The target is a ferritin-like diiron domain-containing protein from a Euryarchaeota archaeon.

Target sequence: MSKELIDGLNQSLQLEIMAIIMYLNHSYMVFGPNRKAMSDTLKGIARQEMNHMETLSKRIVGLGGVPTVKYPQINQTDRIEEMLKNDINAEKGGIERYKRNRELAEREGDLPTVNMLDTIIQQEQEHLDEFNNMMKHNPL

Starting minibinder: VLTEEEERILEAMGRAFFRWFRAMQEREERSGDPDDDFPSDDDVAELFRLMREAAEAVEAEDR

Backbone model:
């Protein structure tokens, strides 16, 4: 049981590492009149993902596991719409992994980890909402 | 499916990322300013330089 939770938390950690690197790459590559606003938003979200990475690593060690240094492959693009779609997909995938981790922690009666995961899920939903809003267009 | 070389490259880049991340944390801890780990444009450029350097080192070893 704890091994399954540790493995699941490490899967979330891999997705966080991927998201941090991908969002910072997008922040570096965005150009044009919206560059500063988009870049600052991406950096801010990445900064929050760094906090998630630290929290996950501490919890994994506390459970007797070893935090991973691996992350999934990142598909680079110079098209802003594709950047945002990839960011949205990363947030969705991260939330789904966290929900499964929450189920594992709850089954083991690990309520502090459940509370930790609920907080992170709320923050990830805020990120997803922000990226979805960045894709929207106001009516003419 | 990644080759063994591709896996070694990604691991090296991941370690470069973690060294960069630790430097950001240490900067924040030294200053006591919680915003000192907010990545500037220079910080982001440095991250990608370190990751590319790590990848190139692995490729050079395989020659």
């Amino acid at each position: 049981m704890s091994k399954e939770l540790i493995d699941g938390l490490n899967q979330s950690l891999q997705l966080e590492i991927m998201a941090i690197i991908m969002y910072l790459n997008h922040s570096y590559m965005v150009f044009g009149p919206n560059r500063k606003a988009m870049s600052d938003t991406l950096k801010g979200i990445a900064r929050q993902e760094m906090n998630h990475m630290e929290t996950l690593s501490k919890r994994i060690v506390g459970l007797g596991g070893v935090p991973t240094v691996k992350y999934p492959q990142i598909n680079q693009t110079d098209r802003i719409e594709e950047m945002l779609k990839n960011d949205i997909n990363a947030e969705k995938g991260g939330i789904e992994r966290y929900k499964r981790n929450r189920e594992l922690a709850e089954r083991e009666g690990d309520l502090p980890t459940v509370n930790m995961l609920d907080t992170i899920i709320q923050q990830e939903q805020e990120h997803l909402d922000e990226f979805n809003n960045m894709m929207k267009h106001n009516p003419l | 499916v990644l080759t063994e070389e591709e896996e070694r490259i990604l691991e090296a880049m991941g370690r470069a990322f973690f060294r960069w991340f630790r430097a950001m944390q240490e900067r924040e801890e030294r200053s006591g300013d919680p915003d000192d780990d907010f990545p500037s444009d220079d910080d982001v450029a440095e991250l990608f330089r370190l990751m590319r350097e790590a990848a190139e080192a692995v490729e050079a070893e395989d020659r």

All structures and binding effects described here were computed, and none has been checked by experiment.

The first variant changed the binder's Glu11 to Met and Trp20 to Ala, both in helix 1. Glu11 had formed a salt bridge with the target's Lys70, while Trp20 lay against target Leu24 and Met50. The result was a large predicted loss, with no reliable bound pose. Removing the big indole ring probably left a hydrophobic gap, although the missing charge may also have mattered.

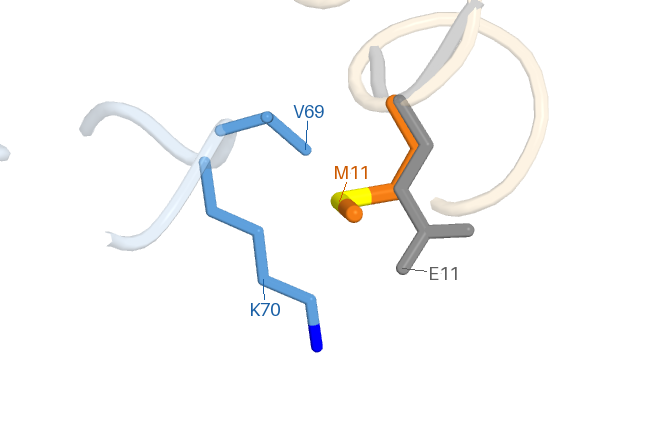
Glu11 to Met is overlaid on the earlier pose near target Val69 and Lys70, with the old side chain gray, the new one orange and target residues blue. The close-ups each come from a single predicted structure, whose polar contacts are dashed; the text counts only contacts that most of the models share.

Back on the starting design, Met13 to Lys replaced a helix 1 residue that only grazed the target's Tyr71. This was a predicted gain and became the running best. Lys13 packed against Tyr71, and the binder's Asp35 and Phe38 picked up a salt bridge and a packing contact, respectively, with target Arg47. Lysine can lay its carbon chain along an aromatic ring while keeping its charge in water, which may explain the benefit.

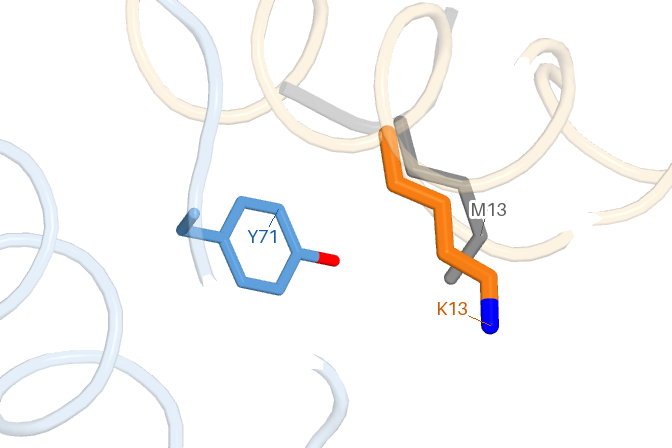
Met13 to Lys is shown beside the target's Tyr71.

In helix 2, the binder's Met51 rested on target Ile21. Changing Met51 to Phe gave a much poorer predicted binder, which could not be placed on the target with confidence. Both side chains are hydrophobic, so shape was the likely problem: methionine can bend around a neighbor where a rigid ring cannot.

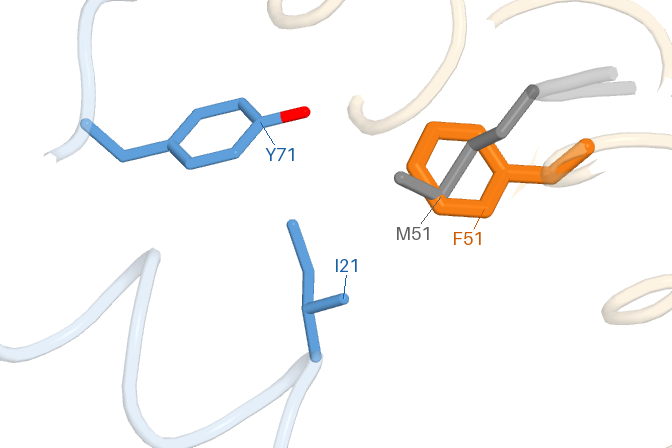
Met51 to Phe is shown with target Ile21 and Tyr71.

The next variant paired Leu10 to Val with Pro39 to Asp. Leu10 had touched the target's Tyr71, and Pro39, in the loop between the binder's helices, had touched target Leu24. It came out behind in the prediction. Val10 contacted Lys70 and Tyr71, while Asp39 traded Leu24 for a backbone hydrogen bond to Lys43 and a salt bridge with Arg47. Meanwhile, the binder's Pro34 and Asp35 lost their bonds to Arg47, so the new salt bridge may merely have displaced an existing one.

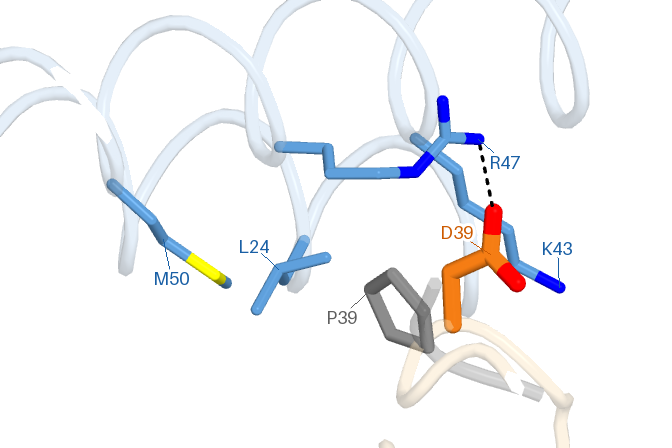
Pro39 to Asp is shown among target Leu24, Lys43, Arg47 and Met50.

Phe17 to Gly was then combined with Val44 to Tyr. In helix 1, Phe17 had sat among the target's Ile17, Ile20, Ile21 and Met53, and in helix 2, Val44 had met target Leu24 and Tyr28. The pair was predicted to be severely damaging, and no dependable pose emerged. Glycine would empty a hydrophobic site and loosen the helix, while tyrosine might crowd the space valine had filled. Either could have been responsible.

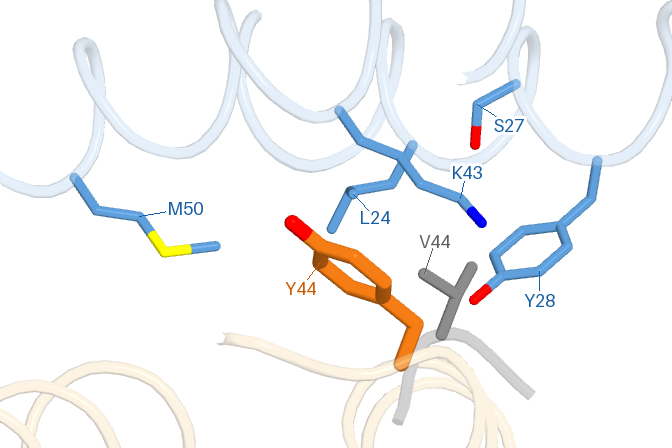
Val44 to Tyr is shown near target Leu24, Tyr28 and Lys43.

Another variant joined Pro39 to Asp with Val44 to Leu, altering binder residues that both touched target Leu24, with Val44 also reaching Tyr28. It ranked worse than the running best. Leu44 kept valine's partners, and Asp39 again engaged Lys43 and Arg47, but the binder's Asp35 lost its salt bridge and Trp20 came away from Leu24. Both Asp39 variants fell behind, which casts suspicion on replacing the proline, though that edit was never tested alone.

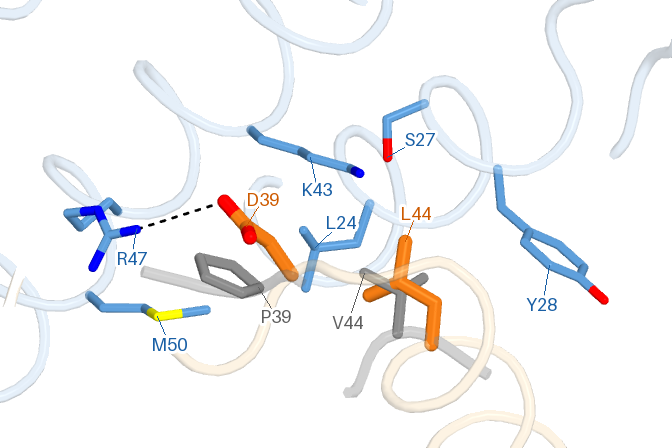
Val44 to Leu and Pro39 to Asp are shown with target Leu24, Tyr28, Lys43 and Arg47.

Phe38 to Leu changed a loop residue lying against the target's Lys43 and Arg47. It was predicted to be tolerated, and the running best stayed as it was. Leu38 kept the same partners, while Arg47 exchanged its bonds to the binder's Pro34 and Asp35 for a salt bridge with Glu28. Covering the carbon stems of these basic residues apparently did not require an aromatic ring.

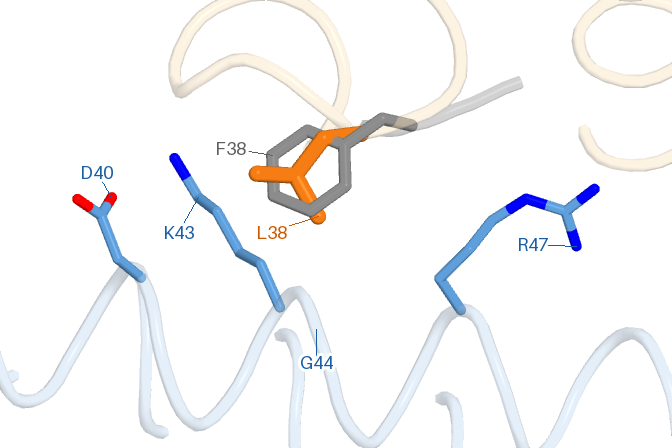
Phe38 to Leu is shown beside target Lys43 and Arg47.

Phe18 to Ile and Phe21 to Tyr came together in helix 1. Phe18 had contacted the target's Ile17, Met53 and Val69, and Phe21 had contacted Met50 and Met53. This variant came out ahead in the prediction, and both edits were carried forward. Ile18 touched only Val69, whereas Tyr21 retained the methionine packing and added a hydrogen bond to target Glu54. A hydroxyl reaching an acid at the edge of a hydrophobic patch is a plausible source of the gain, but the smaller residue at 18 may have helped too.

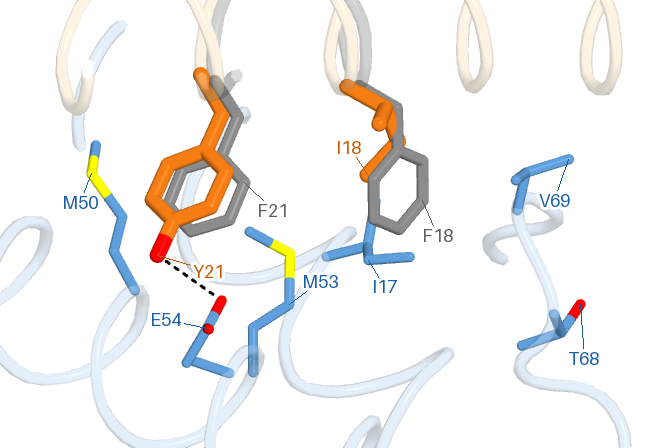
Phe21 to Tyr and Phe18 to Ile are shown with target Ile17, Met50, Met53, Glu54 and Val69.

On that new running best, Phe17 to Asn altered the binder residue nestled among target Ile17, Ile20, Ile21 and Met53. The predicted loss was large, and the model offered no trustworthy complex. As a lone edit, it pointed directly to Phe17's importance. A small polar amide would probably neither fill this greasy site nor find hydrogen-bonding partners there.

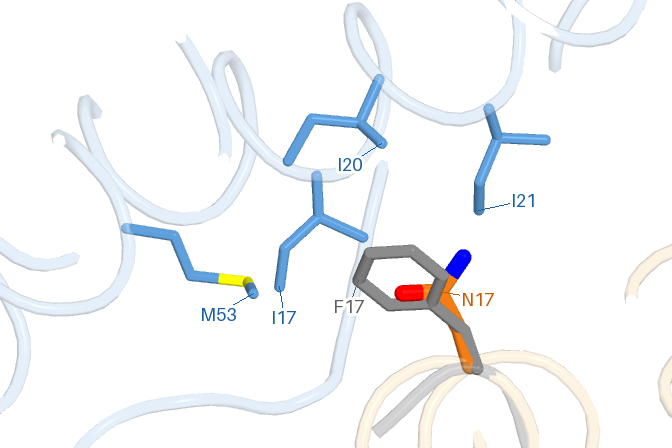
Phe17 to Asn is overlaid on the earlier pose among target Ile17, Ile20, Ile21 and Met53.

Phe17 to His was tried alongside Tyr21 to Phe. Phe17 occupied that same hydrophobic site, and Tyr21 lay on the target's Met50 and Met53 while bonding to Glu54. The variant ranked far worse and had no well-defined pose. Histidine offers a smaller, more polar ring, and Phe21 lacks the hydroxyl, so both neighboring contacts may have suffered.

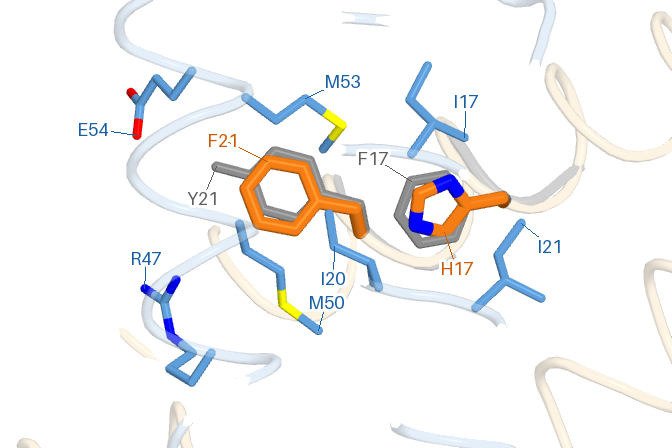
Phe17 to His and Tyr21 to Phe are shown with target Ile17, Ile20, Ile21, Met50, Met53 and Glu54.

Next came Ile18 to Leu with Asp33 to Val. Ile18 had touched target Val69, while Asp33, in the binder's loop, had no lasting target contact. The combination was predicted to be advantageous and became the running best. Leu18 still met Val69, Val33 made no steady contact, and the binder's Glu28 gained a salt bridge with target Arg47. The edited residues' contacts do not explain the gain, though leucine's greater preference for helices might have contributed.

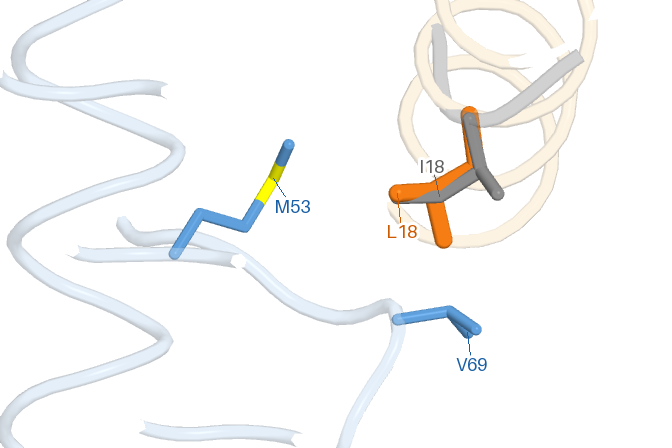
Ile18 to Leu is shown near target Met53 and Val69.

Ala60 to Glu changed a position near the end of helix 2 that had no steady contact with the target. The prediction was essentially unchanged, and the edit was not kept. Glu60 also stayed clear of the target, as one would expect of a neutral surface change, although the backbone of the binder's Asp36 gained a hydrogen bond to target Arg47.

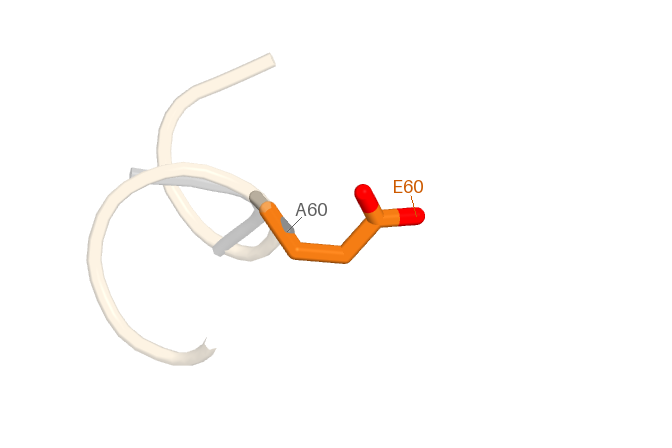
Ala60 to Glu is shown with no target residue close enough to draw.

Val1 to Met was paired with Leu10 to Arg. The binder's terminal Val1 had no regular partner, and Leu10 by now touched target Tyr71 and Gln73. This variant ranked about level, so neither edit was retained. Met1 remained unengaged, while Arg10 packed along Tyr71, Pro72 and Gln73 and hydrogen-bonded to the Tyr71 backbone. The backbones of the binder's Asp35 and Phe38 lost their bonds to target Arg47, perhaps offsetting any benefit.

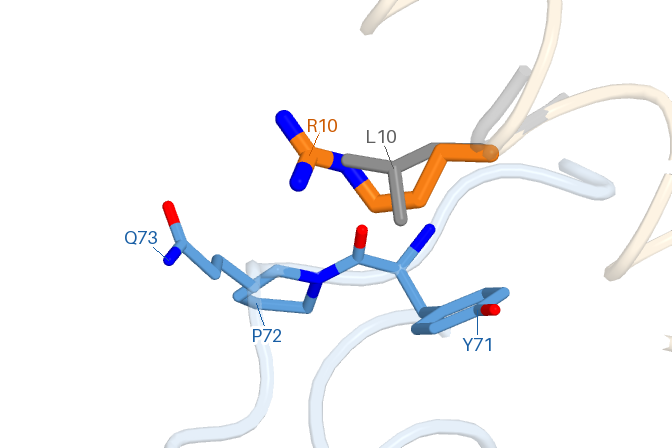
Leu10 to Arg is shown along target Tyr71, Pro72 and Gln73.

Glu11 to Ala was combined with Phe17 to His. In the running best, Glu11 leaned on the target's Val69, and Phe17 still sat among Ile17, Ile20, Ile21 and Met53. A large predicted loss followed, with the binding pose left uncertain. Ala11 could not be cleared of blame, but the result fit the other replacements of Phe17, all of which were smaller and less hydrophobic.

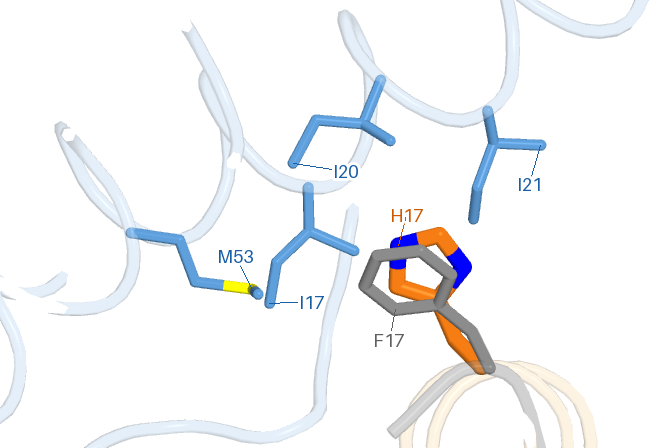
Phe17 to His is overlaid on the earlier pose with target Ile17, Ile20, Ile21 and Met53.

Leu10 to Ile and Arg15 to Lys were both conservative edits in helix 1. Leu10 had contacted target Tyr71 and Gln73, and Arg15 had contacted Val69. Together they made a far poorer predicted binder. The pose shifted, leaving Ile10 only brushing Val69 and Lys15 without a steady partner. Like valine earlier, isoleucine branches close to the backbone and may fit position 10 badly, although neither was tried alone.

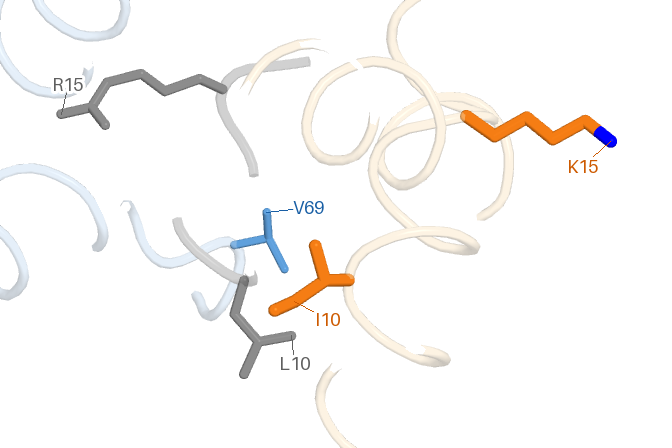
Leu10 to Ile and Arg15 to Lys are shown near target Val69, with the old binder overlaid on the new pose.

Lys13 to Met and Tyr21 to Phe restored the starting residues at those positions. Lys13 had packed against the target's Tyr71, while Tyr21 had covered Met50 and Met53 and bonded to Glu54. The variant came out far behind in the prediction. The binder shifted so that Met13 met target Asn25, Phe21 kept only Met53, and Leu10 lost Gln73. This suggests that Lys13, the Tyr21 hydroxyl or both helped hold helix 1 in register.

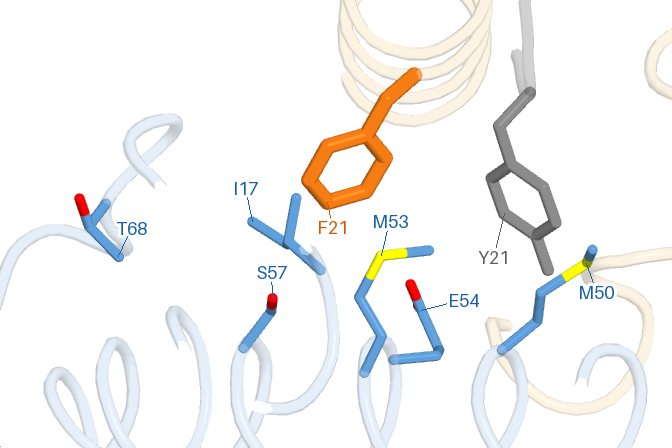
Tyr21 to Phe is shown near target Met50, Met53 and Glu54.

The best design overall was therefore the one carrying Met13 to Lys, Phe18 to Leu, Phe21 to Tyr and Asp33 to Val. It was a far better predicted binder than the start, with a confidently modeled interface.

Final sequence: VLTEEEERILEAKGRAFLRWYRAMQEREERSGVPDDDFPSDDDVAELFRLMREAAEAVEAEDR

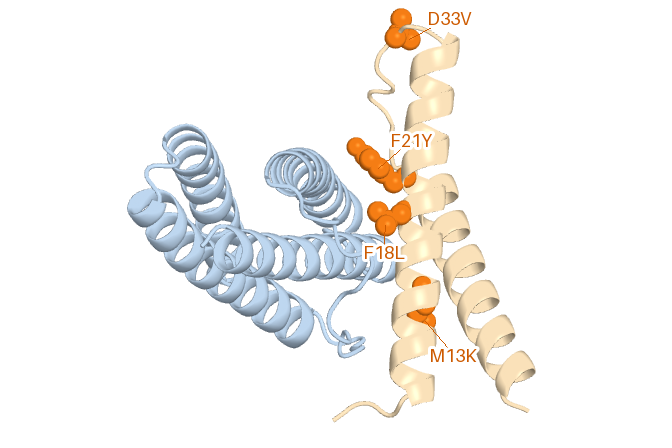
The final complex is shown with the target pale blue, the binder pale orange and the side chains that differ from the start as orange spheres.

For this target, the predictions favor hydrophobic coverage of its helical face, bordered by polar contacts. The clearest need is a large nonpolar ring at binder position 17, against target Ile17, Ile20, Ile21 and Met53. The best model extends that surface with Trp20 on Leu24 and Met50, Val44 and Ala45 on Tyr28, Phe48 on Ile21, Leu24 and Asn25, and a flexible Met51 on Ile21.

At the edges, the predictions favor the binder's Lys13 along target Tyr71 and, with less direct evidence, Tyr21 bonding to Glu54 and Leu18 against Val69. Long side chains such as Leu or Arg appear to suit position 10, and Phe or Leu suits position 38. The binder's acidic Glu28 pairs with target Arg47, and its Asp41 with Arg35 and Lys43, though neither was varied.

The predictions argue most directly against a small or polar residue at 17 and a phenyl ring at 51. Paired edits also suggest caution about shrinking Trp20, enlarging Val44, replacing Pro39 with Asp, or putting Val or Ile at position 10.